# Designing an antibody Fv against a Stenotrophomonas DUF2384 domain-containing protein

Target sequence: MMTIPTDELSREELSGSALRAFFNLAARWQLSGPQQRALLGSPPDAFYEAWARGAYEHIDAEVLVRISYLLGIYKALHILLPDPIQADGWIRRPNMAPMFAGNTVLDFICRGGLRELRDVRSYLDGQHVST

Starting Fv, with each chain numbered sequentially rather than by an antibody scheme: VH: QVQLVQSGAEVKKPGASVKVSCKASGYISIVDDISWVRQAPGQGLEWMGVIDPEGNTTYAQKLQGRVTMTTDTSTSTAYMELRSLRSDDTAVYYCARILFFIIDVWGQGTTVTVSS VL: DIQMTQSPSSLSASVGDRVTITCRASEDISIFLSWYQQKPGKAPKLLIYAANLLQTGVPSRFSGSGSGTDFTLTISSLQPEDFATYYCQQDLRGYTFGQGTKLEIK

Structure prediction before any mutation:
């Protein structure tokens, strides 16, 4: 879902919770700093560094939408792949599906924007029927 | 600030139906999944089901066939209808927003009493 | 449905005590576990999500741990406002709750 609360206080509370979840995800996927910044939409380094240390300022709606997709991808993987090692490693494994053409999904979403995140989410949603 | 405001208390007889509303305020529209949870007097929380913004539902197995969840996006309101009420359906009924796969906002609750 | 089992069902403690409550899932739920606090007559309040992440505005004396099937909520130094019922809840498949743990003042 893409609608973001317009209440400034509510947005600040939501931003903190979302970013803590993102950094938890980043640790589980063993993301590098550059990969984390790319997934957050390539914010200025000073903003990223502040967020990483728990200072949640200057967070726009696109960052929250990106985090929503990433958390959705993470959850979908754990539904599809009951083995946590397989689920957490999936994004780094080369993927031969036409959309990924032998590249890793992590590379695909780090180079892309919201569209690529949406495409991965849709790809995974199409897979859950087989389980 | 984000709030879920539910309709008022209901008193019903066995065999009747109840429809509880849940209006989102403090944001533009219903943006995420809405979950319904009930709590019988002195008992724990019981998940009833969930509806997504597209109207797709998943119901708890115990309630399948007796419950219907809907949304009206034009009014930012979710609804839960429970049919064929029994005395053990007496409970406080909560709606709750699911954001980032967590329940982060709860309605104030709606007391439904089923008695003859 | 994934079943969530809490232990203990109730406990008595004094202000300042360290309290732990456990939750076990019937199958591996990874980190998809939340903890809620509920006071009489009120809706539940989210404390912990994703097993160990503290919700905004929740005091740091609350902490969560675990993954897979076994999870723990800890209150490091109990305060008067912490006497309540606590629930765990999984959100991997559906949103099932544990039966609750009532924390009472000794």
């Amino acid at each position: 879902m893409m609608t973001i609360p317009t209440d400034e206080l509510s947005r600040e509370e939501l931003s903190g919770s979302a970013l803590r979840a993102f950094f938890n995800l980043a640790a589980r996927w063993q993301l590098s700093g550059p990969q984390q910044r790319a997934l957050l939409g390539s914010p200025p380094d000073a903003f990223y560094e502040a967020w990483a240390r728990g200072a949640y300022e200057h967070i726009d709606a696109e960052v929250l939408v990106r985090i929503s997709y990433l958390l959705g991808i993470y959850k979908a993987l754990h539904i599809l792949l009951p083995d946590p090692i397989q689920a957490d490693g999936w994004i780094r494994r080369p993927n031969m599906a036409p959309m990924f053409a032998g590249n890793t999904v992590l590379d695909f979403i780090c180079r892309g924007g919201l569209r690529e995140l949406r495409d991965v989410r849709s790809y995974l949603d199409g897979q859950h029927v087989s389980t | 600030q984000v709030q879920l405001v539910q309709s008022g208390a209901e008193v019903k007889k066995p065999g009747a139906s109840v429809k509880v509303s849940c209006k989102a305020s403090g944001y533009i529209s219903i943006v995420d999944d809405i979950s319904w949870v009930r709590q019988a007097p002195g008992q724990g929380l019981e998940w009833m089901g969930v509806i997504d913004p597209e109207g797709n539902t998943t119901y708890a197995q115990k309630l399948q066939g007796r419950v219907t969840m809907t949304t009206d996006t034009s009014t930012s309101t979710a609804y839960m209808e429970l049919r064929s009420l029994r005395s053990d359906d007496t409970a406080v009924y909560y709606c709750a927003r699911i954001l980032f796969f967590i329940i982060d906002v709860w309605g104030q609750g709606t007391t439904v009493t089923v008695s003859s | 449905d994934i079943q969530m089992t809490q232990s203990p069902s109730s406990l008595s403690a004094s202000v300042g005590d360290r309290v732990t409550i456990t939750c076990r899932a019937s199958e591996d739920i990874s980190i998809f576990l939340s903890w809620y606090q509920q006071k009489p007559g009120k809706a539940p309040k989210l404390l912990i999500y994703a097993a160990n992440l503290l919700q905004t505005g929740v005091p740091s004396r609350f902490s969560g741990s675990g993954s897979g099937t076994d999870f723990t909520l800890t209150i490091s130094s109990l305060q008067p406002e912490d006497f309540a019922t606590y629930y765990c809840q999984q959100d991997l498949r559906g949103y099932t709750f544990g039966q609750g743990t009532k924390l009472e003042i000794k």

All structures and effects described here come from computational prediction, not from measurement.

## 1. Heavy p.Val31Ile

The heavy-chain mutation p.Val31Ile is computed to be neutral. In CDR-H1, Val31 rests against Thr3 in the target's N-terminal loop. Isoleucine, one carbon larger, only grazes target Met1 and Thr3, while heavy Tyr27 picks up contact with Thr3. The gain and loss may offset each other, and the starting design remains the running best.

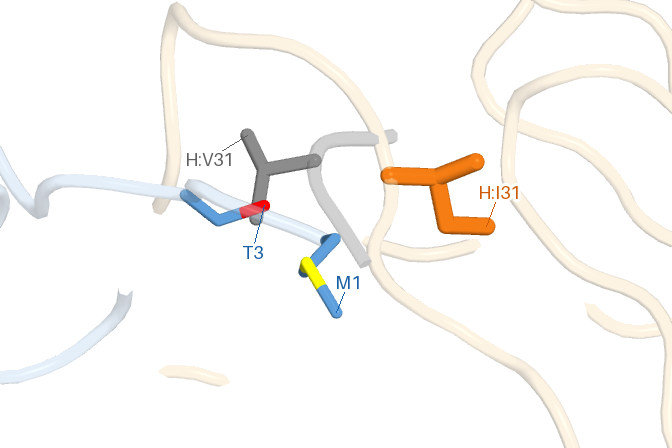
Heavy p.Val31Ile beside target Met1 and Thr3, with the old side chain gray, the new one orange and target residues blue. Throughout, dashed lines are the polar contacts of just the one model drawn; the discussion ignores those that don't recur across predictions.

## 2. Heavy p.Pro53Ile

With heavy p.Pro53Ile, the modelled interface is essentially unchanged. Pro53 of CDR-H2 has no consistent contact with the target, and isoleucine merely brushes target Met1. So marginal a contact probably buries too little surface to matter, and proline stays.

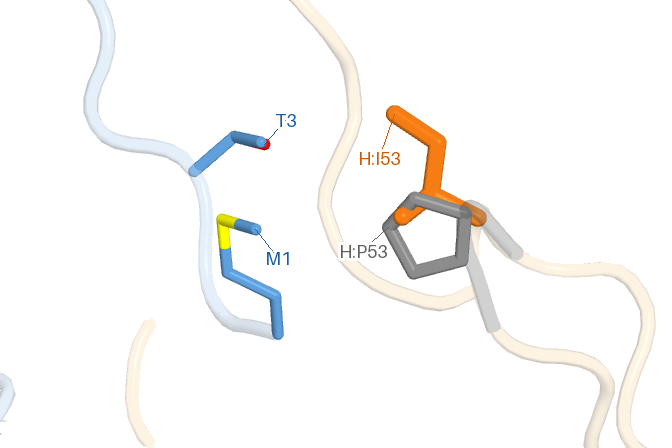
Heavy p.Pro53Ile near target Met1 and Thr3.

## 3. Heavy p.Pro53Ser with light p.Tyr49His/p.Leu53Asn/p.Thr56Ile

Combining heavy p.Pro53Ser with light p.Tyr49His/p.Leu53Asn/p.Thr56Ile is predicted to impair binding, and the Fv adopts a different pose. In the running best, light framework Tyr49 lies against target Ser17 and hydrogen-bonds to its backbone. In CDR-L2, Leu53 covers target Ala21 and Asn24, and Thr56 hydrogen-bonds to target Arg20.

In the mutant, light His49 skims target Asn24 and Ala27, light Asn53 meets target Ala27, and light Ile56, which has no hydroxyl, lies against target Arg53. Heavy position 53 remains out of contact. Losing the hold on the helix around target Ser17 probably explains the shift, although no single mutation can be blamed. None is kept.

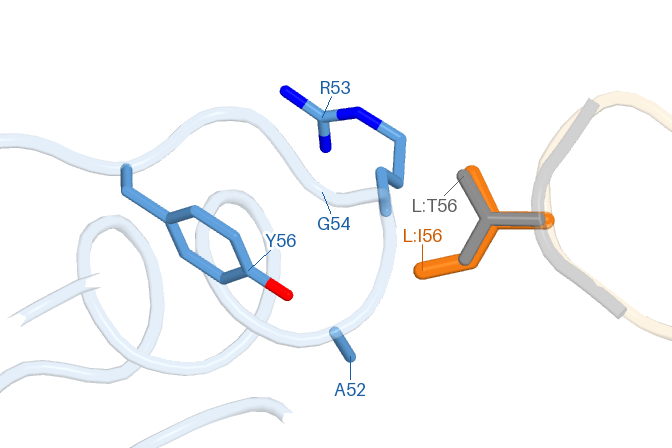
Light p.Thr56Ile with target Ala52, Arg53, Gly54 and Tyr56, the old binder overlaid on the new pose.

## 4. Light p.Ser30His

Light p.Ser30His is computed to be unfavorable. Ser30 in CDR-L1 both touches and hydrogen-bonds to target His78. Histidine keeps the contact and reaches target Pro84, but the hydrogen bond disappears, and heavy Phe100 loses target Leu14. A small hydroxyl side chain seems to fit here better than a ring, so serine is retained.

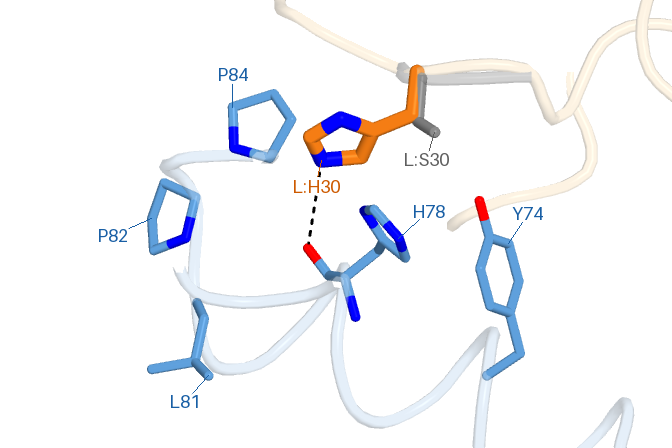
Light p.Ser30His among target Tyr74, His78, Leu81, Pro82 and Pro84.

## 5. Heavy p.Pro53Val with light p.Asp28Tyr/p.Ile31Thr/p.Phe32Asp

The modelled interface deteriorates sharply under heavy p.Pro53Val with light p.Asp28Tyr/p.Ile31Thr/p.Phe32Asp, and the mutant cannot be placed reliably on the target. In the running best, heavy Pro53 and light Asp28 contribute little direct contact. Light Ile31, however, sits against target Arg28 and Tyr74, and light Phe32 against target Tyr74, Lys75 and His78.

Threonine and aspartate remove much of this nonpolar CDR-L1 surface. That is a plausible cause, but the mutations are not tested separately, and all are discarded.

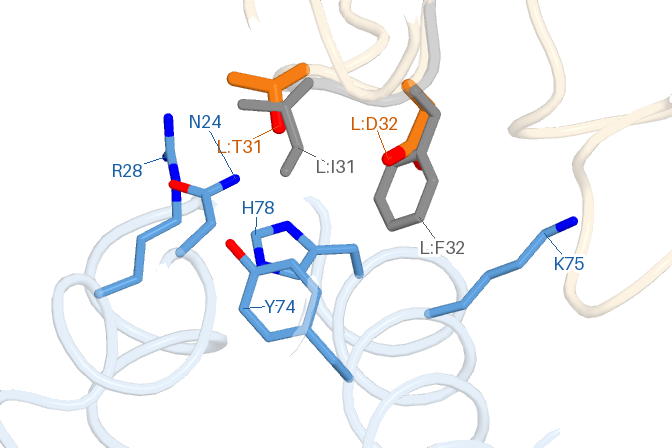
Light p.Ile31Thr/p.Phe32Asp overlaid on the earlier design's pose, with target Asn24, Arg28, Tyr74, Lys75 and His78.

## 6. Heavy p.Leu99Val

Heavy p.Leu99Val brings a predicted gain. Both residues at this CDR-H3 position make hydrophobic contact with target Leu14, so the contacts alone do not explain the difference. The shorter, β-branched valine may fit more easily or help steady the loop. This mutant becomes the running best.

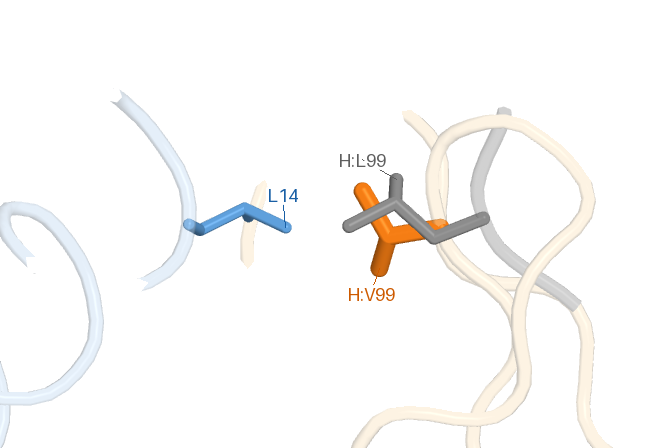
Heavy p.Leu99Val against target Leu14.

## 7. Light p.Ile31Phe

A predicted loss follows from light p.Ile31Phe. Phenylalanine meets target Arg28 and Tyr74 just as isoleucine does, but its neighbors rearrange. Light Ser30 switches its hydrogen bond from target His78 to Tyr74, light Phe32 loses His78, and the backbone of light Leu54 releases target Arg20.

New contacts from light Asp28 to target Pro84 and from light Arg93 to target Ile79 do not compensate. The ring may be too bulky to leave the surrounding interactions intact, and Ile31 stays.

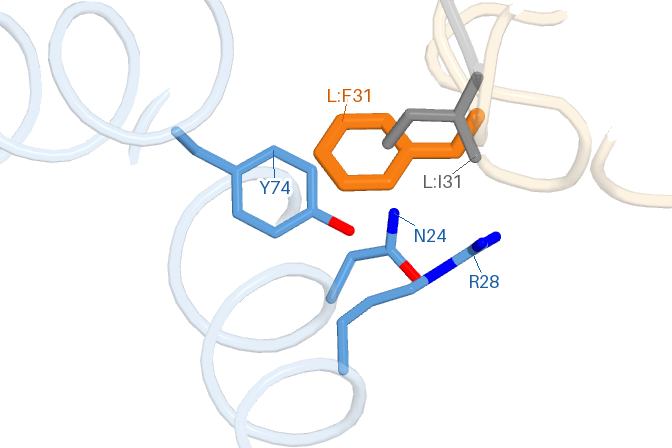
Light p.Ile31Phe with target Asn24, Arg28 and Tyr74.

## 8. Light p.Asn52His

Light p.Asn52His is predicted to impair binding. At this CDR-L2 position, asparagine and histidine alike only brush target Asn24. Elsewhere, heavy Phe100 gains target Ile4, heavy Phe101 gains target Gly72, and light Asp28 gains target Pro84. These contacts offer no explanation for the loss, and they show that touching more of the target need not help. The running best is unchanged.

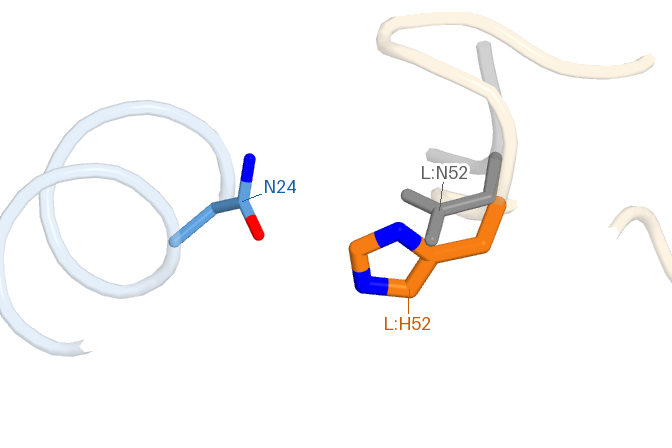
Light p.Asn52His next to target Asn24.

## 9. Light p.Leu53Phe

The mutation p.Leu53Phe in the light chain is computed to be strongly unfavorable, leaving no dependable model of the complex. Leu53 nestles against Arg20, Ala21 and Asn24 on one face of a target helix. Phenylalanine is also hydrophobic, but its larger, rigid ring probably cannot fit the shallow space over target Ala21. Leucine is kept.

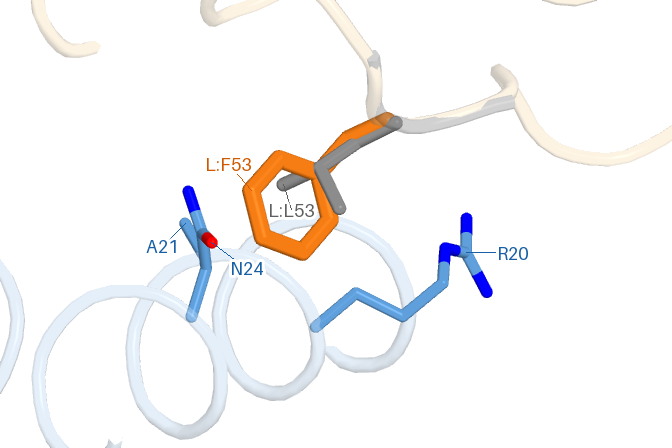
Light p.Leu53Phe overlaid on the earlier design's pose, with target Arg20, Ala21 and Asn24.

## 10. Heavy p.Val99Asn

With heavy p.Val99Asn, the modelled interface deteriorates. Asparagine still touches target Leu14, and heavy Phe100 even adds target Ile67. A leucine side chain offers an amide no hydrogen-bonding partner, however, so burying asparagine there probably costs hydration with little in return. Val99 remains.

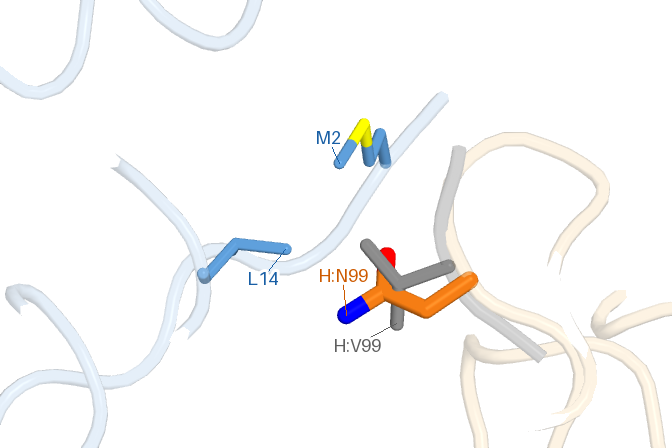
Heavy p.Val99Asn with target Met2 and Leu14.

## 11. Heavy p.Asp32Ser

Heavy p.Asp32Ser is predicted to improve binding. Asp32 in CDR-H1 has no lasting target contact, and serine touches target Thr3 only lightly. The notable change is in CDR-L3, where light Asp91 now forms a salt bridge with target Lys75.

The benefit may therefore be indirect: removing a charge near the interface could let the Fv settle more favorably. The running best now carries heavy Ser32 and Val99.

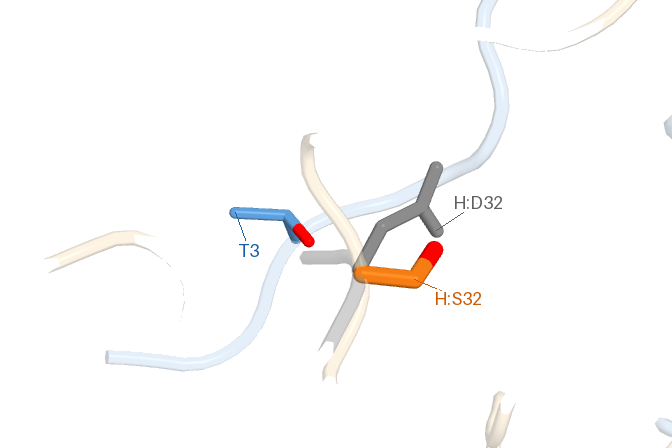
Heavy p.Asp32Ser near target Thr3.

## 12. Heavy p.Ile28Thr/p.Ile30Pro/p.Val31Ile/p.Ile103Met

The modelled interface improves with heavy p.Ile28Thr/p.Ile30Pro/p.Val31Ile/p.Ile103Met. The mutated residues themselves hardly engage the target. In CDR-H1, position 28 grazes target Asp7 before and after, position 30 stays out of contact, and position 31 loses a backbone hydrogen bond to target Thr3. Position 103 in CDR-H3 has no regular contact in either form.

The gains lie elsewhere. Heavy framework Val2 now rests against target Glu13 and makes a backbone hydrogen bond to it, while heavy Pro53 meets target Thr3. A reshaped CDR-H1 could account for this, but no one mutation can be credited; p.Val31Ile alone is neutral in the starting design. All four are carried into the running best.

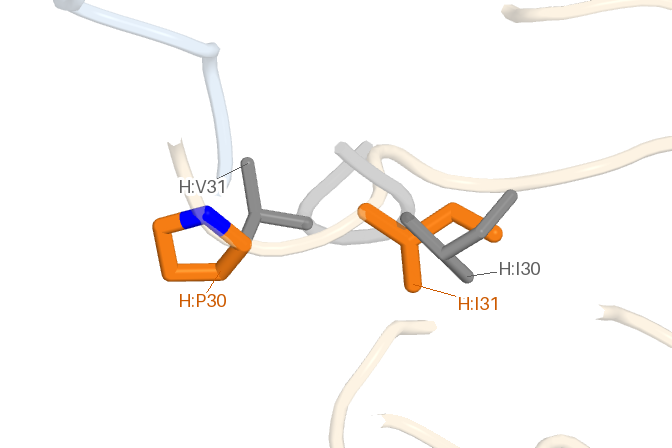
Heavy p.Ile30Pro/p.Val31Ile, the old binder overlaid on the new pose, with no target residue near enough to draw.

## 13. Heavy p.Gly26Glu/p.Val99Leu with light p.Asp28Val/p.Phe32Met

Together, heavy p.Gly26Glu/p.Val99Leu and light p.Asp28Val/p.Phe32Met give a predicted loss. Heavy Val99 by now touches target Ile4, Pro5 and Leu14, whereas leucine misses Ile4. Heavy position 26 loses its faint contact with target Leu9, and light position 28 grazes only target Pro82 rather than Pro82 and Pro84. Light Met32 retains phenylalanine's partners, target Tyr74, Lys75 and His78.

Heavy Val2 also leaves target Glu13, and light Arg93 trades its hydrogen bond to the target Ile79 backbone for simple contact, while heavy Phe100 adds target Ile67. The result agrees with the earlier preference for Val99 but does not isolate it. The set is dropped.

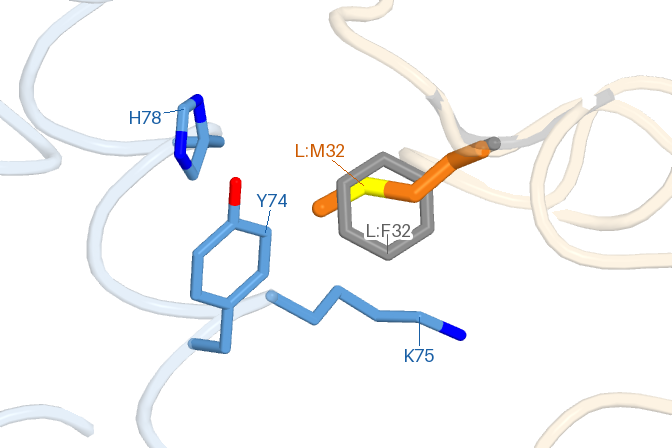
Light p.Phe32Met against target Tyr74, Lys75 and His78.

## 14. Light p.Leu53Ser

Light p.Leu53Ser is predicted to impair binding severely. Leucine covers target Ala21 and Asn24, while serine scarcely reaches target Arg20 and Asn24. The effects spread: heavy Val99 loses target Pro5, light Asp91 its salt bridge to target Lys75, and light Arg93 its hydrogen bond to target Ile79.

Taken with the phenylalanine mutant, this suggests that the site needs a nonpolar side chain of about leucine's size and shape. Leu53 stays.

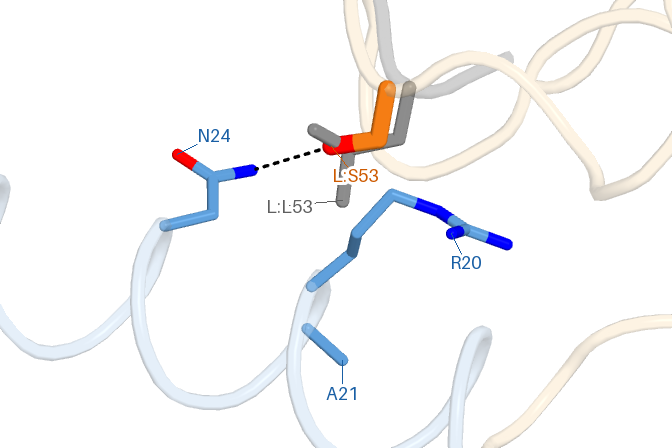
Light p.Leu53Ser with target Arg20, Ala21 and Asn24.

## 15. Heavy p.Phe100Tyr

Adding a hydroxyl through heavy p.Phe100Tyr is computed to be unfavorable. Phe100 of CDR-H3 occupies a largely hydrophobic pocket formed by target Ile4, Leu14, Ala18, Ser68 and Leu71. Tyrosine hydrogen-bonds to the backbone of target Leu64 and adds target Met2 and Ile67, but loses Leu14.

Heavy Val2 also parts from target Glu13, and the hydrogen bond from light Arg93 to target Ile79 disappears. Accommodating the hydroxyl may shift the ring and the Fv at a cost that the new bond cannot repay. Phenylalanine is retained.

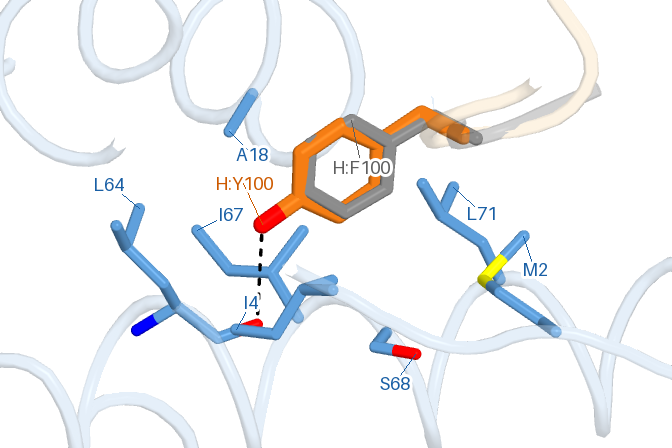
Heavy p.Phe100Tyr among target Met2, Ile4, Ala18, Leu64, Ile67, Ser68 and Leu71.

## 16. Heavy p.Thr28Phe/p.Val99Asn/p.Phe100Asn with light p.Asp91Gln

A large predicted loss accompanies heavy p.Thr28Phe/p.Val99Asn/p.Phe100Asn with light p.Asp91Gln, and no credible binding pose emerges. Heavy Thr28 is peripheral, only skimming target Asp7, but the other positions are central. The asparagines replace the nonpolar CDR-H3 pair that covers target Ile4 and Leu14, and neutral glutamine cannot preserve light Asp91's salt bridge to target Lys75.

Only p.Val99Asn is known to be computed as unfavorable on its own, so the individual shares are uncertain. None of these mutations is kept.

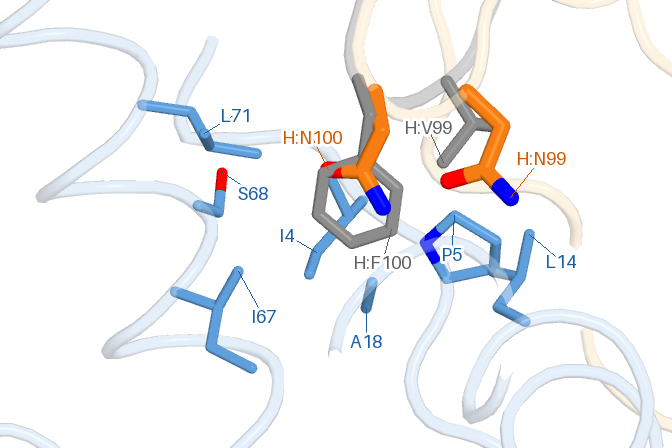
Heavy p.Val99Asn/p.Phe100Asn overlaid on the earlier design's pose, with target Ile4, Pro5, Leu14, Ala18, Ile67, Ser68 and Leu71.

## 17. Heavy p.Ile98Val

Heavy p.Ile98Val leaves predicted binding about the same. Neither residue at this CDR-H3 position consistently touches the target, which probably explains the tolerance. Light Arg93 loses its hydrogen bond to the backbone of target Ile79 without an evident penalty. The running best keeps Ile98.

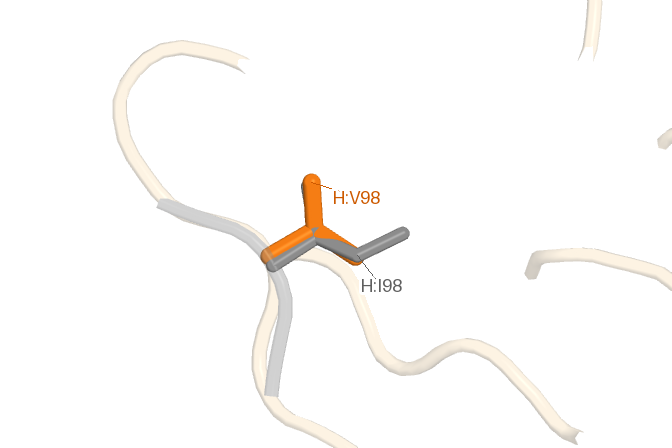
Heavy p.Ile98Val, with no target residue close enough to be shown.

## The best design

Mutant 12 is the best design overall. It carries heavy p.Ile28Thr/p.Ile30Pro/p.Val31Ile/p.Asp32Ser/p.Leu99Val/p.Ile103Met and the original light chain. Its interface is modelled with confidence and is predicted to be far better than that of the starting design.

Final Fv: VH: QVQLVQSGAEVKKPGASVKVSCKASGYTSPISDISWVRQAPGQGLEWMGVIDPEGNTTYAQKLQGRVTMTTDTSTSTAYMELRSLRSDDTAVYYCARIVFFIMDVWGQGTTVTVSS VL: DIQMTQSPSSLSASVGDRVTITCRASEDISIFLSWYQQKPGKAPKLLIYAANLLQTGVPSRFSGSGSGTDFTLTISSLQPEDFATYYCQQDLRGYTFGQGTKLEIK

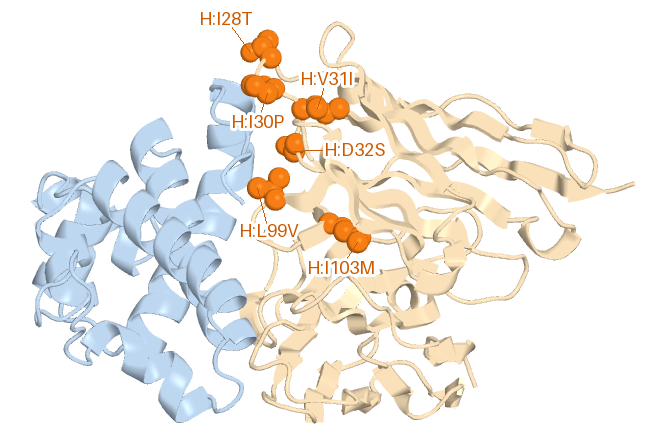
The final complex, with the target pale blue, the binder pale orange and side chains that differ from the start as orange spheres.

## What the predictions favor against this target

In CDR-H3, the predictions favor a compact nonpolar residue followed by aromatic rings. Heavy Val99 covers target Ile4, Pro5 and Leu14, Phe100 fills the neighboring pocket, and Phe101 adjoins target Leu71. Valine fares better than leucine or asparagine at position 99, and phenylalanine better than tyrosine at position 100.

Along the target helix from Ser17 to Asn24, they favor a closely fitted light Leu53 over Ala21. Around it, light Tyr49, Gln55, Thr56 and the Leu54 backbone supply hydrogen bonds to target Ser17 and Arg20.

Around target Tyr74, Lys75 and His78, the favored arrangement is a small hydrogen-bonding residue at light position 30, an aliphatic one at 31 and a large nonpolar one at 32. Light Asp91 pairs with target Lys75, and light Leu92 lies against target His78 and Ile79, although neither is tested alone.

Near the target's N-terminal region, the predictions prefer serine to aspartate at heavy position 32, along with the mutation set that brings heavy Val2 to target Glu13. They disfavor rings at light positions 30, 31 and 52, added polarity at heavy positions 99 and 100, and, most sharply among single mutations, a much larger or smaller side chain at light position 53.